The starting design is a nanobody directed at alanyl-tRNA synthetase from Photobacterium, the enzyme that attaches alanine to its tRNA.

Target sequence: MTERLYMATSELTGVAQLIRCEADETGYIAVLDATLFHPQGGGQPSDSGELENAEGKRATVLQVKEVDGVILHWLDVPLAPGAVKMHVNQAMRQRHAVLHSVGHVIGNLGQEYGWKPVKAHHWPDECRIEFTPEASCSDVEAADIEVRLSDLIAQGLTANTVTDEKGLRWVGFGELPPWPCGGTHLTSLSEVNGQVRVTTKVKKNKLIVKYTFESSPESQPG

Starting nanobody: EVQLVESGGGLVQAGGSLRLFCAASGFTVSDYPISWLRQAPGKRREWVALIIKSGATLYADSVKDRFTISRDNAKNTVSLQMNSLKPEDTAIYFCARVDVSDEDKEVPSFDYWGQGTQVTVSS

Predicted structure:
């Protein structure tokens, strides 16, 4: 069982013990006693980053997955067991958290039109929420979702979280219903520093809301 | 048969307090997350509070520090203590059960609702 440091802290650097590192067909699989790297799940990709051993040898963490309570880290090069420093890629962590948080907001917005969310996908360039209709659903226009989303972002709604006995987080923004969260979320919607674009399609009694996010280049909010 | 029945609503002056109750039958209340939601005339239904299986709670920003959700497992009820009430709190209040039987926990739904209880806050 791997200790899940990412559930208890927002730090992106830390130390752990590399327990084993074994080759497979695509690279090297490392197991740590504890990890800051979020595994793939909750509808989003895993963290990436680096491990650095006591001799200063560095390996890139390409992807992270959980299997039966053990968190596996795929490395580009092998590392010997022992102490390691973890370095989580901040830009990718932030991008995943933005896409995931925006996706939860969109899921709540669709419910306001009588559409029940049934699937969420928060992978970059593939972001979408899928809905089925409730008895009194109404048409959803992409522009209406974009306006409402922009307003909620401008309000800078703060995330409120609780964790259950199994380590699953529940995250809510403002007056929006909370969702269980298997991935990463922002602490405030004010951290959405960029533009969200939305498209909608209704096909075979299913509403699909796709979205994209383009971060603002280091400019000041106006 | 799963049922939720709200009670405790009424007319109250601004600044006052009310306690709402949600009586559950057909299931054990501690086995499911339970939410309070509300709907004012002409407005969208909004979420108010959640209690999850562990007993931890979450609140909407507009009611934080004024409302308290709690659970009584012996009576199989959930309650909402509402203090410092404002005219904006006027609404029909519903309790709803969150469906957690789906293997995808990222997509919550409310599978059973009560009929609601009216709360009116006069200025």
């Amino acid at each position: 069982m791997t200790e899940r440091l990412y559930m208890a802290t927002s730090e992106l650097t830390g130390v752990a013990q590399l327990i084993r590192c074994e080759a497979d067909e695509t690279g090297y699989i490392a197991v740590l006693d504890a990890t800051l790297f979020h595994p793939q799940g909750g509808g989003q990709p895993s963290d990436s980053g680096e491990l650095e051993n006591a001799e200063g040898k560095r390996a890139t963490v390409l992807q992270v997955k959980e299997v039966d309570g053990v968190i596996l880290h795929w490395l580009d090069v092998p590392l010997a067991p022992g102490a390691v420093k973890m370095h989580v890629n901040q830009a990718m962590r932030q991008r995943h958290a933005v896409l995931h948080s925006v996706g939860h907001v969109i899921g709540n917005l669709g419910q306001e039109y009588g559409w029940k969310p049934v699937k969420a996908h928060h992978w970059p360039d593939e972001c979408r929420i899928e809905f089925t209709p409730e008895a009194s659903c109404s048409d959803v226009e992409a522009a209406d979702i974009e306006v409402r989303l922009s307003d909620l972002i401008a309000q800078g709604l703060t995330a409120n979280t609780v964790t259950d006995e199994k380590g699953l987080r529940w995250v809510g923004f403002g007056e929006l219903p909370p969702w269980p969260c298997g991935g990463t979320h922002l602490t405030s919607l004010s951290e959405v520093n960029g533009q969200v674009r939305v498209t909608t399609k209704v096909k075979k009694n299913k509403l699909i809301v796709k979205y994209t996010f383009e971060s603002s280049p280091e400019s000041q909010p106006g | 048969e799963v049922q939720l029945v709200e009670s405790g609503g009424g007319l109250v002056q601004a600044g006052g307090s009310l306690r709402l109750f949600c009586a559950a039958s057909g299931f054990t209340v501690s086995d499911y997350p339970i939410s309070w939601l509300r709907q004012a005339p002409g407005k969208r239904r909004e979420w108010v509070a959640l209690i999850i299986k562990s007993g931890a709670t979450l609140y909407a920003d507009s009611v934080k520090d004024r409302f308290t959700i709690s659970r009584d497992n012996a009576k199989n009820t959930v309650s909402l203590q509402m203090n410092s009430l404002k005219p904006e709190d006027t609404a029909i209040y519903f309790c709803a059960r969150v469906d957690v039987s789906d293997e995808d926990k990222e997509v919550p739904s409310f599978d059973y609702w009560g009929q609601g209880t009216q709360v009116t806050v006069s200025s």

Residues are numbered sequentially along each chain, not by an antibody scheme. Every structure and outcome here is computed, with nothing measured in a lab.

The nanobody uses both its loops and its framework. Its Pro33, Leu50, Ile52 and Val98 gather around target Trp170, while CDR3 residues 106 to 109 reach the target's Lys116 to Lys119 strand and the loop around Trp179. In the framework, Trp47 lies along target Glu175 to Pro178, and Arg44 forms a salt bridge with target Glu112. Each mutant is built on the running best and compared with it.

S109Q is predicted to be neutral. Ser109 rests against target Lys116, and the longer glutamine keeps that contact while adding a hydrogen bond to the backbone of target Pro117. The new bond may only repay the cost of taking the amide out of water. The start remains the running best.

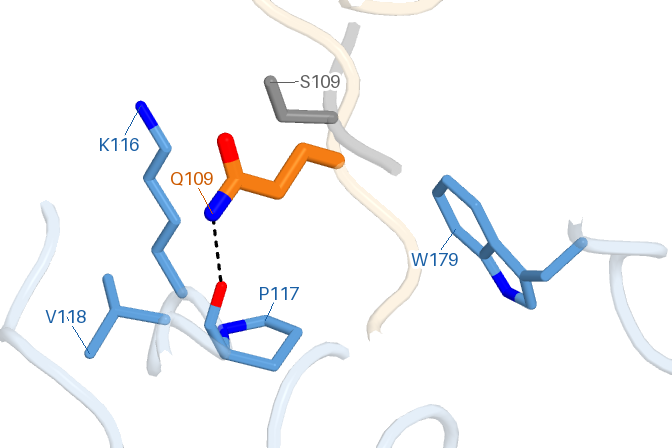
S109Q beside target Lys116 and Pro117, with the old side chain in gray, the new one in orange and target residues in blue. Throughout, dashed lines are the polar contacts of just the one model drawn; the text goes by what most predictions agree on, which may be fewer bonds.

A56V/P108E is expected to reduce affinity. Position 56 in CDR2 still meets target Val162, and position 108 still meets target Trp179 and Pro180, but the framework loses some packing on target Glu175. A carboxylate may be a poor match for two nonpolar rings, though the bulkier Val56 could also be responsible.

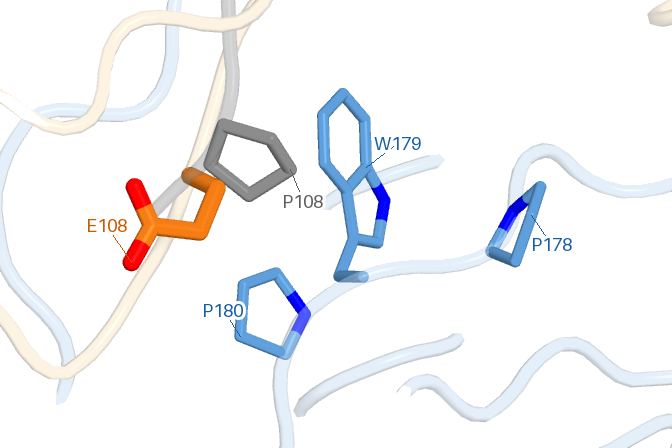
P108E against target Pro178, Trp179 and Pro180.

For P33W/V107I, the prediction is strongly deleterious. Both side chains reach further, Trp33 to target Asp164 and Ile107 to target Trp179. Meanwhile, binder Ile52 leaves target Trp170 and binder Leu50 leaves target Pro178. A large indole in CDR1 may crowd its neighbours, although its effect cannot be separated from that of Ile107.

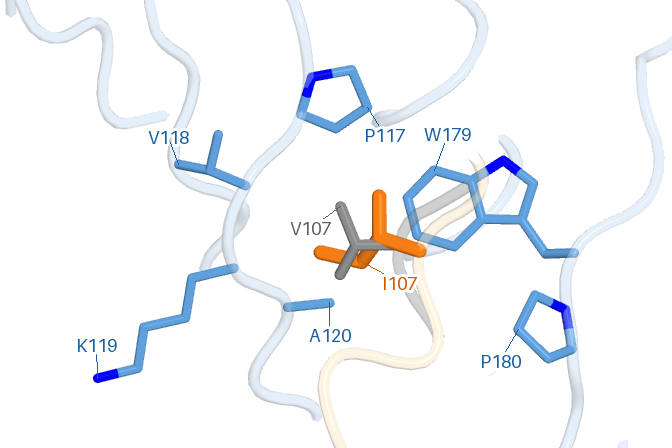
V107I between the target's Pro117 to Ala120 strand and Trp179.

K105R/V107Q is expected to enhance affinity and becomes the running best. Neither lysine nor arginine at 105 holds a lasting contact, and Gln107 keeps target Pro117 while giving up valine's contacts with Val118 and Lys119. Elsewhere, binder Glu106 gains a hydrogen bond to target His122, and binder Phe110 settles against target Trp179. The pair may help by changing how CDR3 sits.

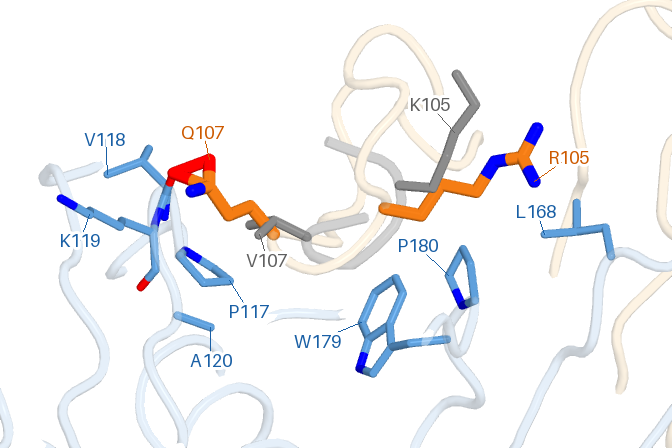
K105R/V107Q near target Pro117, Lys119, Leu168 and Trp179.

On this new background, P33H is predicted to be deleterious. Histidine lies against target Trp170 just as proline does, so the contacts offer no explanation.

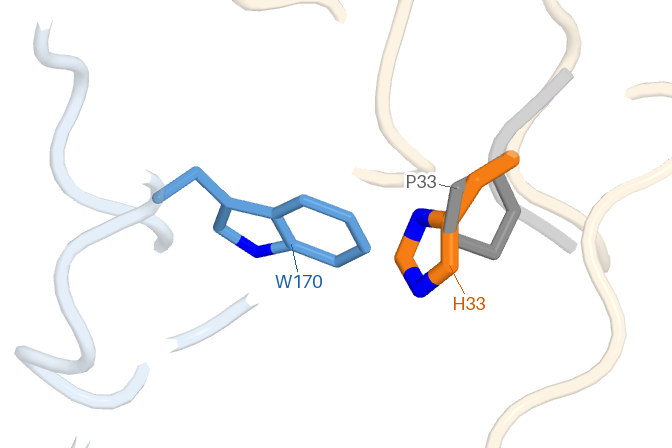
P33H next to target Trp170.

The mutant A56I/F110W is expected to reduce affinity. Ile56 keeps target Val162, and Trp110 keeps target Pro177 and Trp179. Both residues grow without finding new partners, which suggests that at least one of these sites has little use for extra bulk.

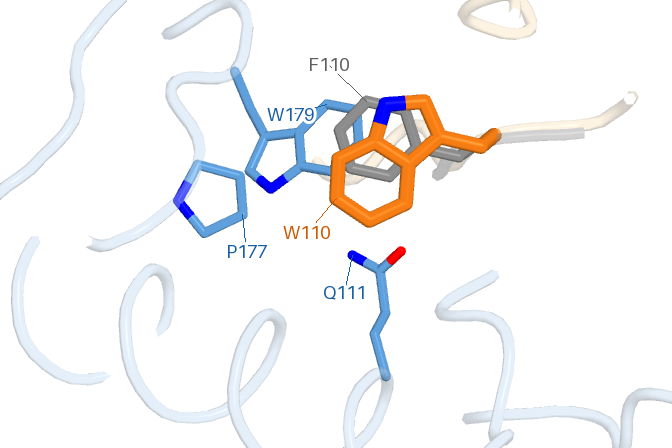
F110W beside target Gln111, Pro177 and Trp179.

With S109V/F110M, predicted affinity falls. Val109 adds target Pro117 to the existing Lys116 contact, but Met110 loses target Trp179 and only grazes Pro177. A flexible methionine may replace a flat aromatic ring poorly here, although neither substitution is tested alone.

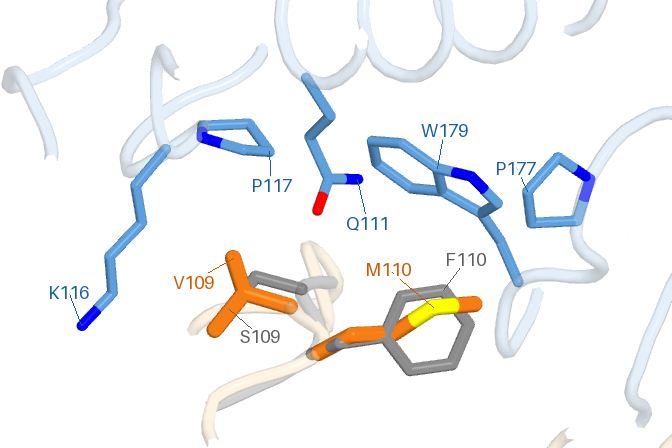
S109V/F110M with target Lys116, Pro117, Pro177 and Trp179.

V98K, near the start of CDR3, is predicted to be deleterious. In the running best, valine touches both target Trp170 and Trp179. Lysine keeps only Trp170, and binder Phe110 loses target Trp179 too. The space by these tryptophans probably suits a compact hydrophobic group better than a long, charged one.

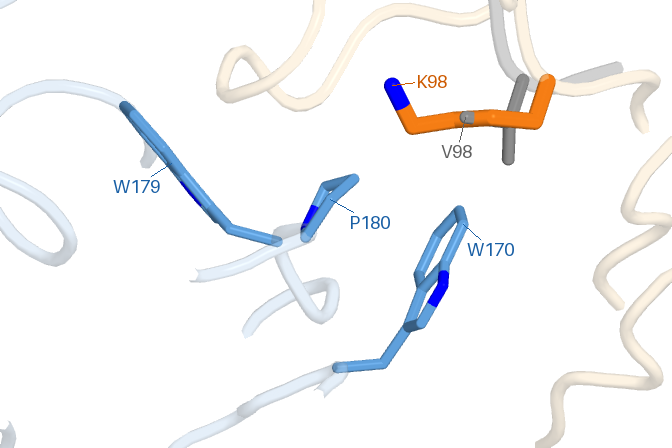
V98K among target Trp170, Trp179 and Pro180.

R105F is expected to reduce affinity. Arginine has no stable partner, whereas phenylalanine lies along target Pro117 to Ala120. However, binder Glu106 loses its hydrogen bond to target His122, and binder Lys53 comes near the like-charged target Lys166. The added packing may shift the nanobody in a way that costs more than it returns.

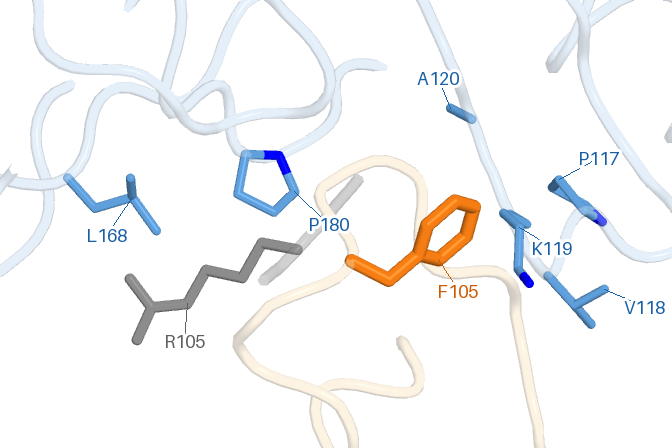
R105F along target Pro117, Val118, Lys119 and Ala120.

S109Y leaves predicted affinity about the same and is not kept. Tyrosine adds a hydrogen bond to target Lys116 and packing against Pro117, while binder Lys64 loses its bond to target Asn160 and binder Phe110 parts from target Trp179. The gains and losses plausibly cancel.

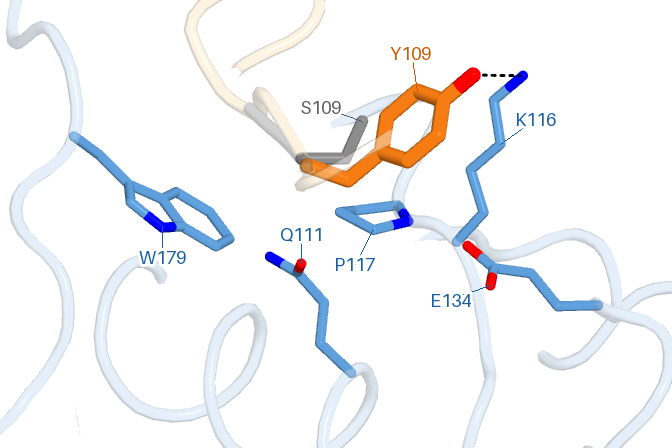
S109Y near target Lys116, Pro117 and Glu134.

Q107Y/S109D is predicted to be deleterious. Tyr107 reaches well beyond target Pro117, touching Ala120 and Ile129 and hydrogen bonding to the target backbone at Gly103 and His104. Asp109 forms a salt bridge with target Lys116. Yet binder Trp47 loses its backbone hydrogen bond and packing with target Glu175, so the local gains may come at the framework's expense.

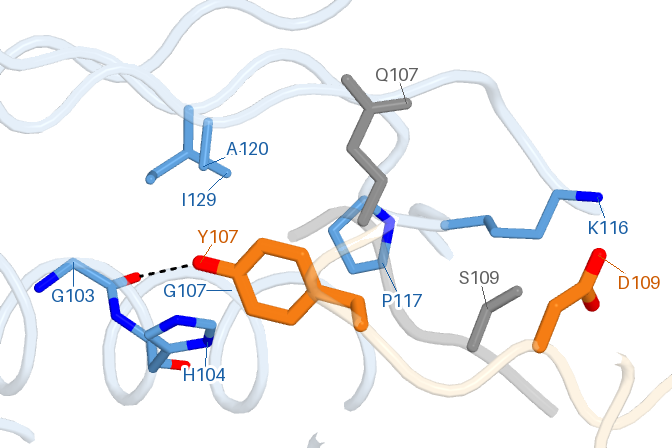
Q107Y/S109D with target Gly103, His104, Lys116 and Ile129.

D104Y/S109D is expected to reduce affinity sharply. Binder position 104 makes no persistent contact as either residue, and Asp109 again pairs with target Lys116. The contacts do not account for so large a drop, but they show that an extra salt bridge is no guarantee of improvement.

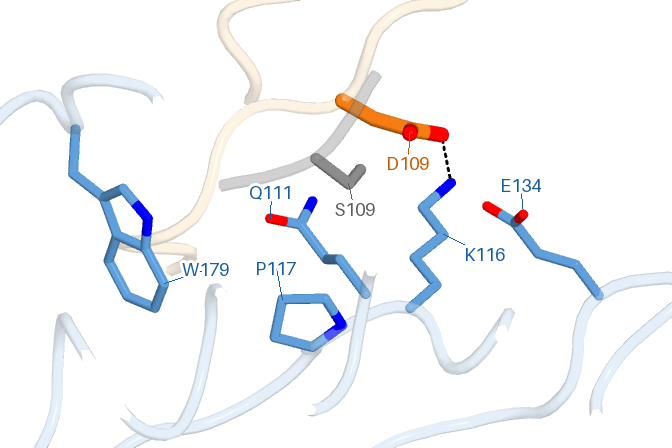
S109D near target Lys116, Pro117 and Glu134.

The prediction for S109D/F110L is deleterious. The salt bridge to target Lys116 appears again, but Leu110 lets go of target Pro177 and Trp179, and binder Trp47 loses its backbone bond to target Glu175. Losing the aromatic ring is one plausible cause. Asp109 is another, since all three mutants carrying it fall behind.

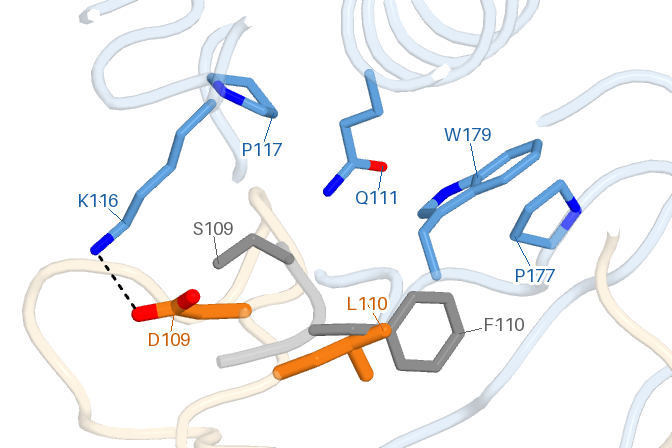
S109D/F110L beside target Lys116, Pro177 and Trp179.

L58W/R105F is predicted to be strongly deleterious. Leu58 in CDR2 normally fits against target Asn160, Thr161, Val162 and Pro178, but this mutant cannot be placed reliably on the target, so its contacts are unknown. R105F alone is already unfavorable, and the larger loss here suggests that tryptophan is too big for the leucine's site.

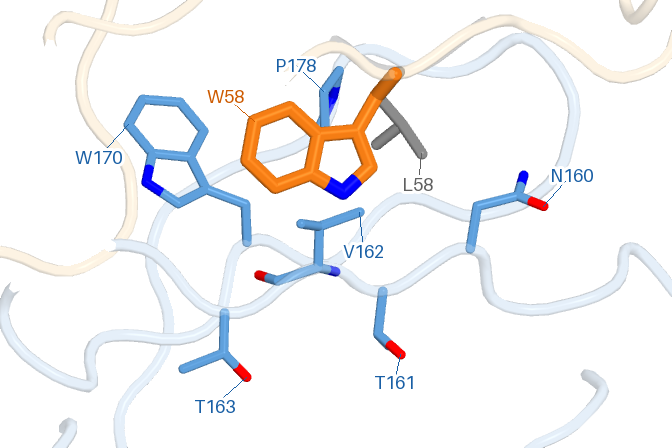
L58W with target Asn160, Thr161, Val162 and Pro178.

P108A is predicted to be beneficial, and it joins K105R/V107Q in the running best. Proline sits against target Trp179 and Pro180, whereas alanine only brushes them, along with Gln111 and Pro117. Binder Val100 gains target Pro180, although binder Glu106 loses its bond to target His122. Removing the proline ring frees the backbone and restores an amide hydrogen, which may let CDR3 settle more comfortably.

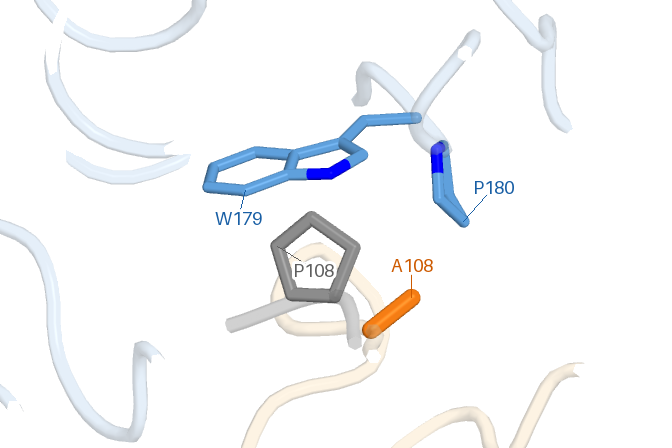
P108A next to target Trp179 and Pro180.

R105P is expected to leave affinity essentially unchanged, so Arg105 stays. In this background, arginine lies near the positive charge of target Lys166, while proline makes only glancing contact with target Pro180. Any relief from repulsion may be small, or offset by a stiffer loop.

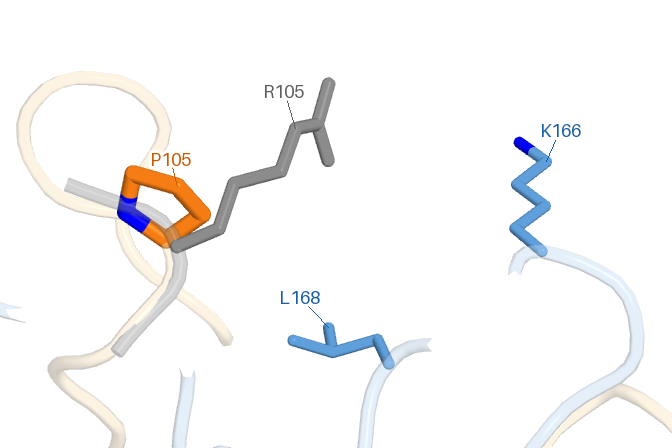
R105P near target Lys166 and Leu168.

P33H/Q107V is expected to enhance affinity and becomes the running best. His33 keeps the contact with target Trp170. Gln107 at this point touches target Val118 and Lys119, and restoring valine adds Pro117, Ala120 and Trp179. Binder Ser101 also gains a hydrogen bond to the backbone of target Val118, and binder Glu103 meets target Lys119. Since P33H alone was unfavorable earlier, valine is the likelier contributor, perhaps fitting better beside Ala108 than beside proline. Neither substitution is isolated on this background, however.

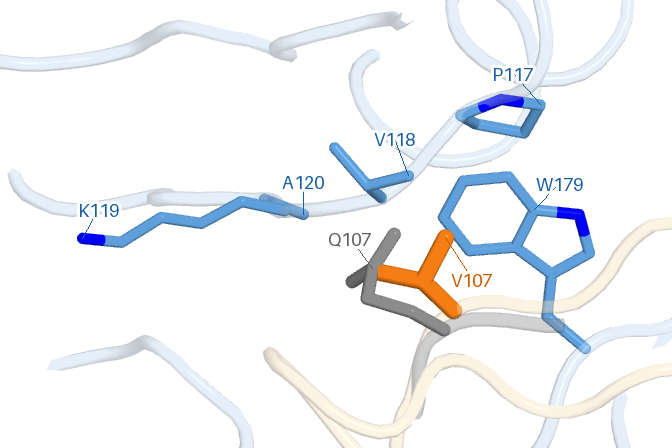
Q107V against target Pro117 to Ala120 and Trp179.

That mutant is the best of the series. It differs from the start by P33H/K105R/P108A and ranks far above it, with a confidently predicted interface.

Final nanobody: EVQLVESGGGLVQAGGSLRLFCAASGFTVSDYHISWLRQAPGKRREWVALIIKSGATLYADSVKDRFTISRDNAKNTVSLQMNSLKPEDTAIYFCARVDVSDEDREVASFDYWGQGTQVTVSS

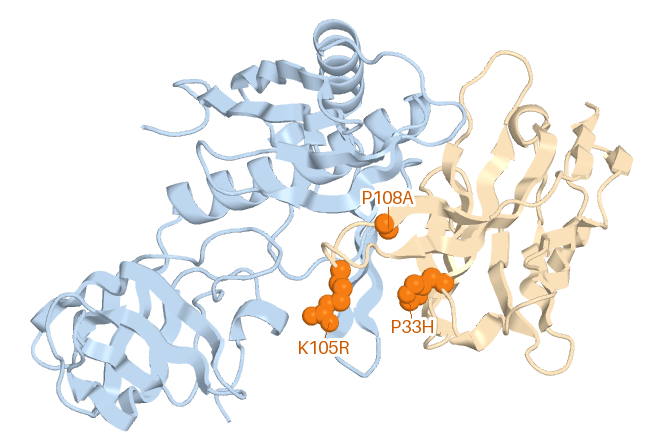
The final complex, with the target in pale blue, the nanobody in pale orange and the P33H/K105R/P108A side chains as orange spheres.

The predictions favor a binder that covers target Trp170 and the Glu175 to Pro180 loop with closely fitting, mostly hydrophobic side chains. Binder Leu50, Ile52, Val98, Val100 and residue 33 surround Trp170, while binder Trp47 and Leu58 cover the loop and the target strand at Asn160 to Val162. Polar contacts complete the site, including binder Arg44 with target Glu112, binder Ser62 with target Glu175, and binder Asp99 with target Lys116.

In CDR3, the favored combination is valine at 107 along the target's Pro117 to Ala120 strand, alanine at 108 with its backbone hydrogen bonded to target Trp179, and phenylalanine at 110 against target Pro177. Serine is enough at 109, where glutamine and tyrosine are tolerated. The predictions argue against lysine at 98 and phenylalanine at 105. Less certainly, because the evidence comes from paired substitutions, they also disfavor tryptophan at 33 or 58, larger residues at 56, acids at 108 or 109, and replacing Phe110. Extra contacts appear to be worth little on this target when they disturb those already in place.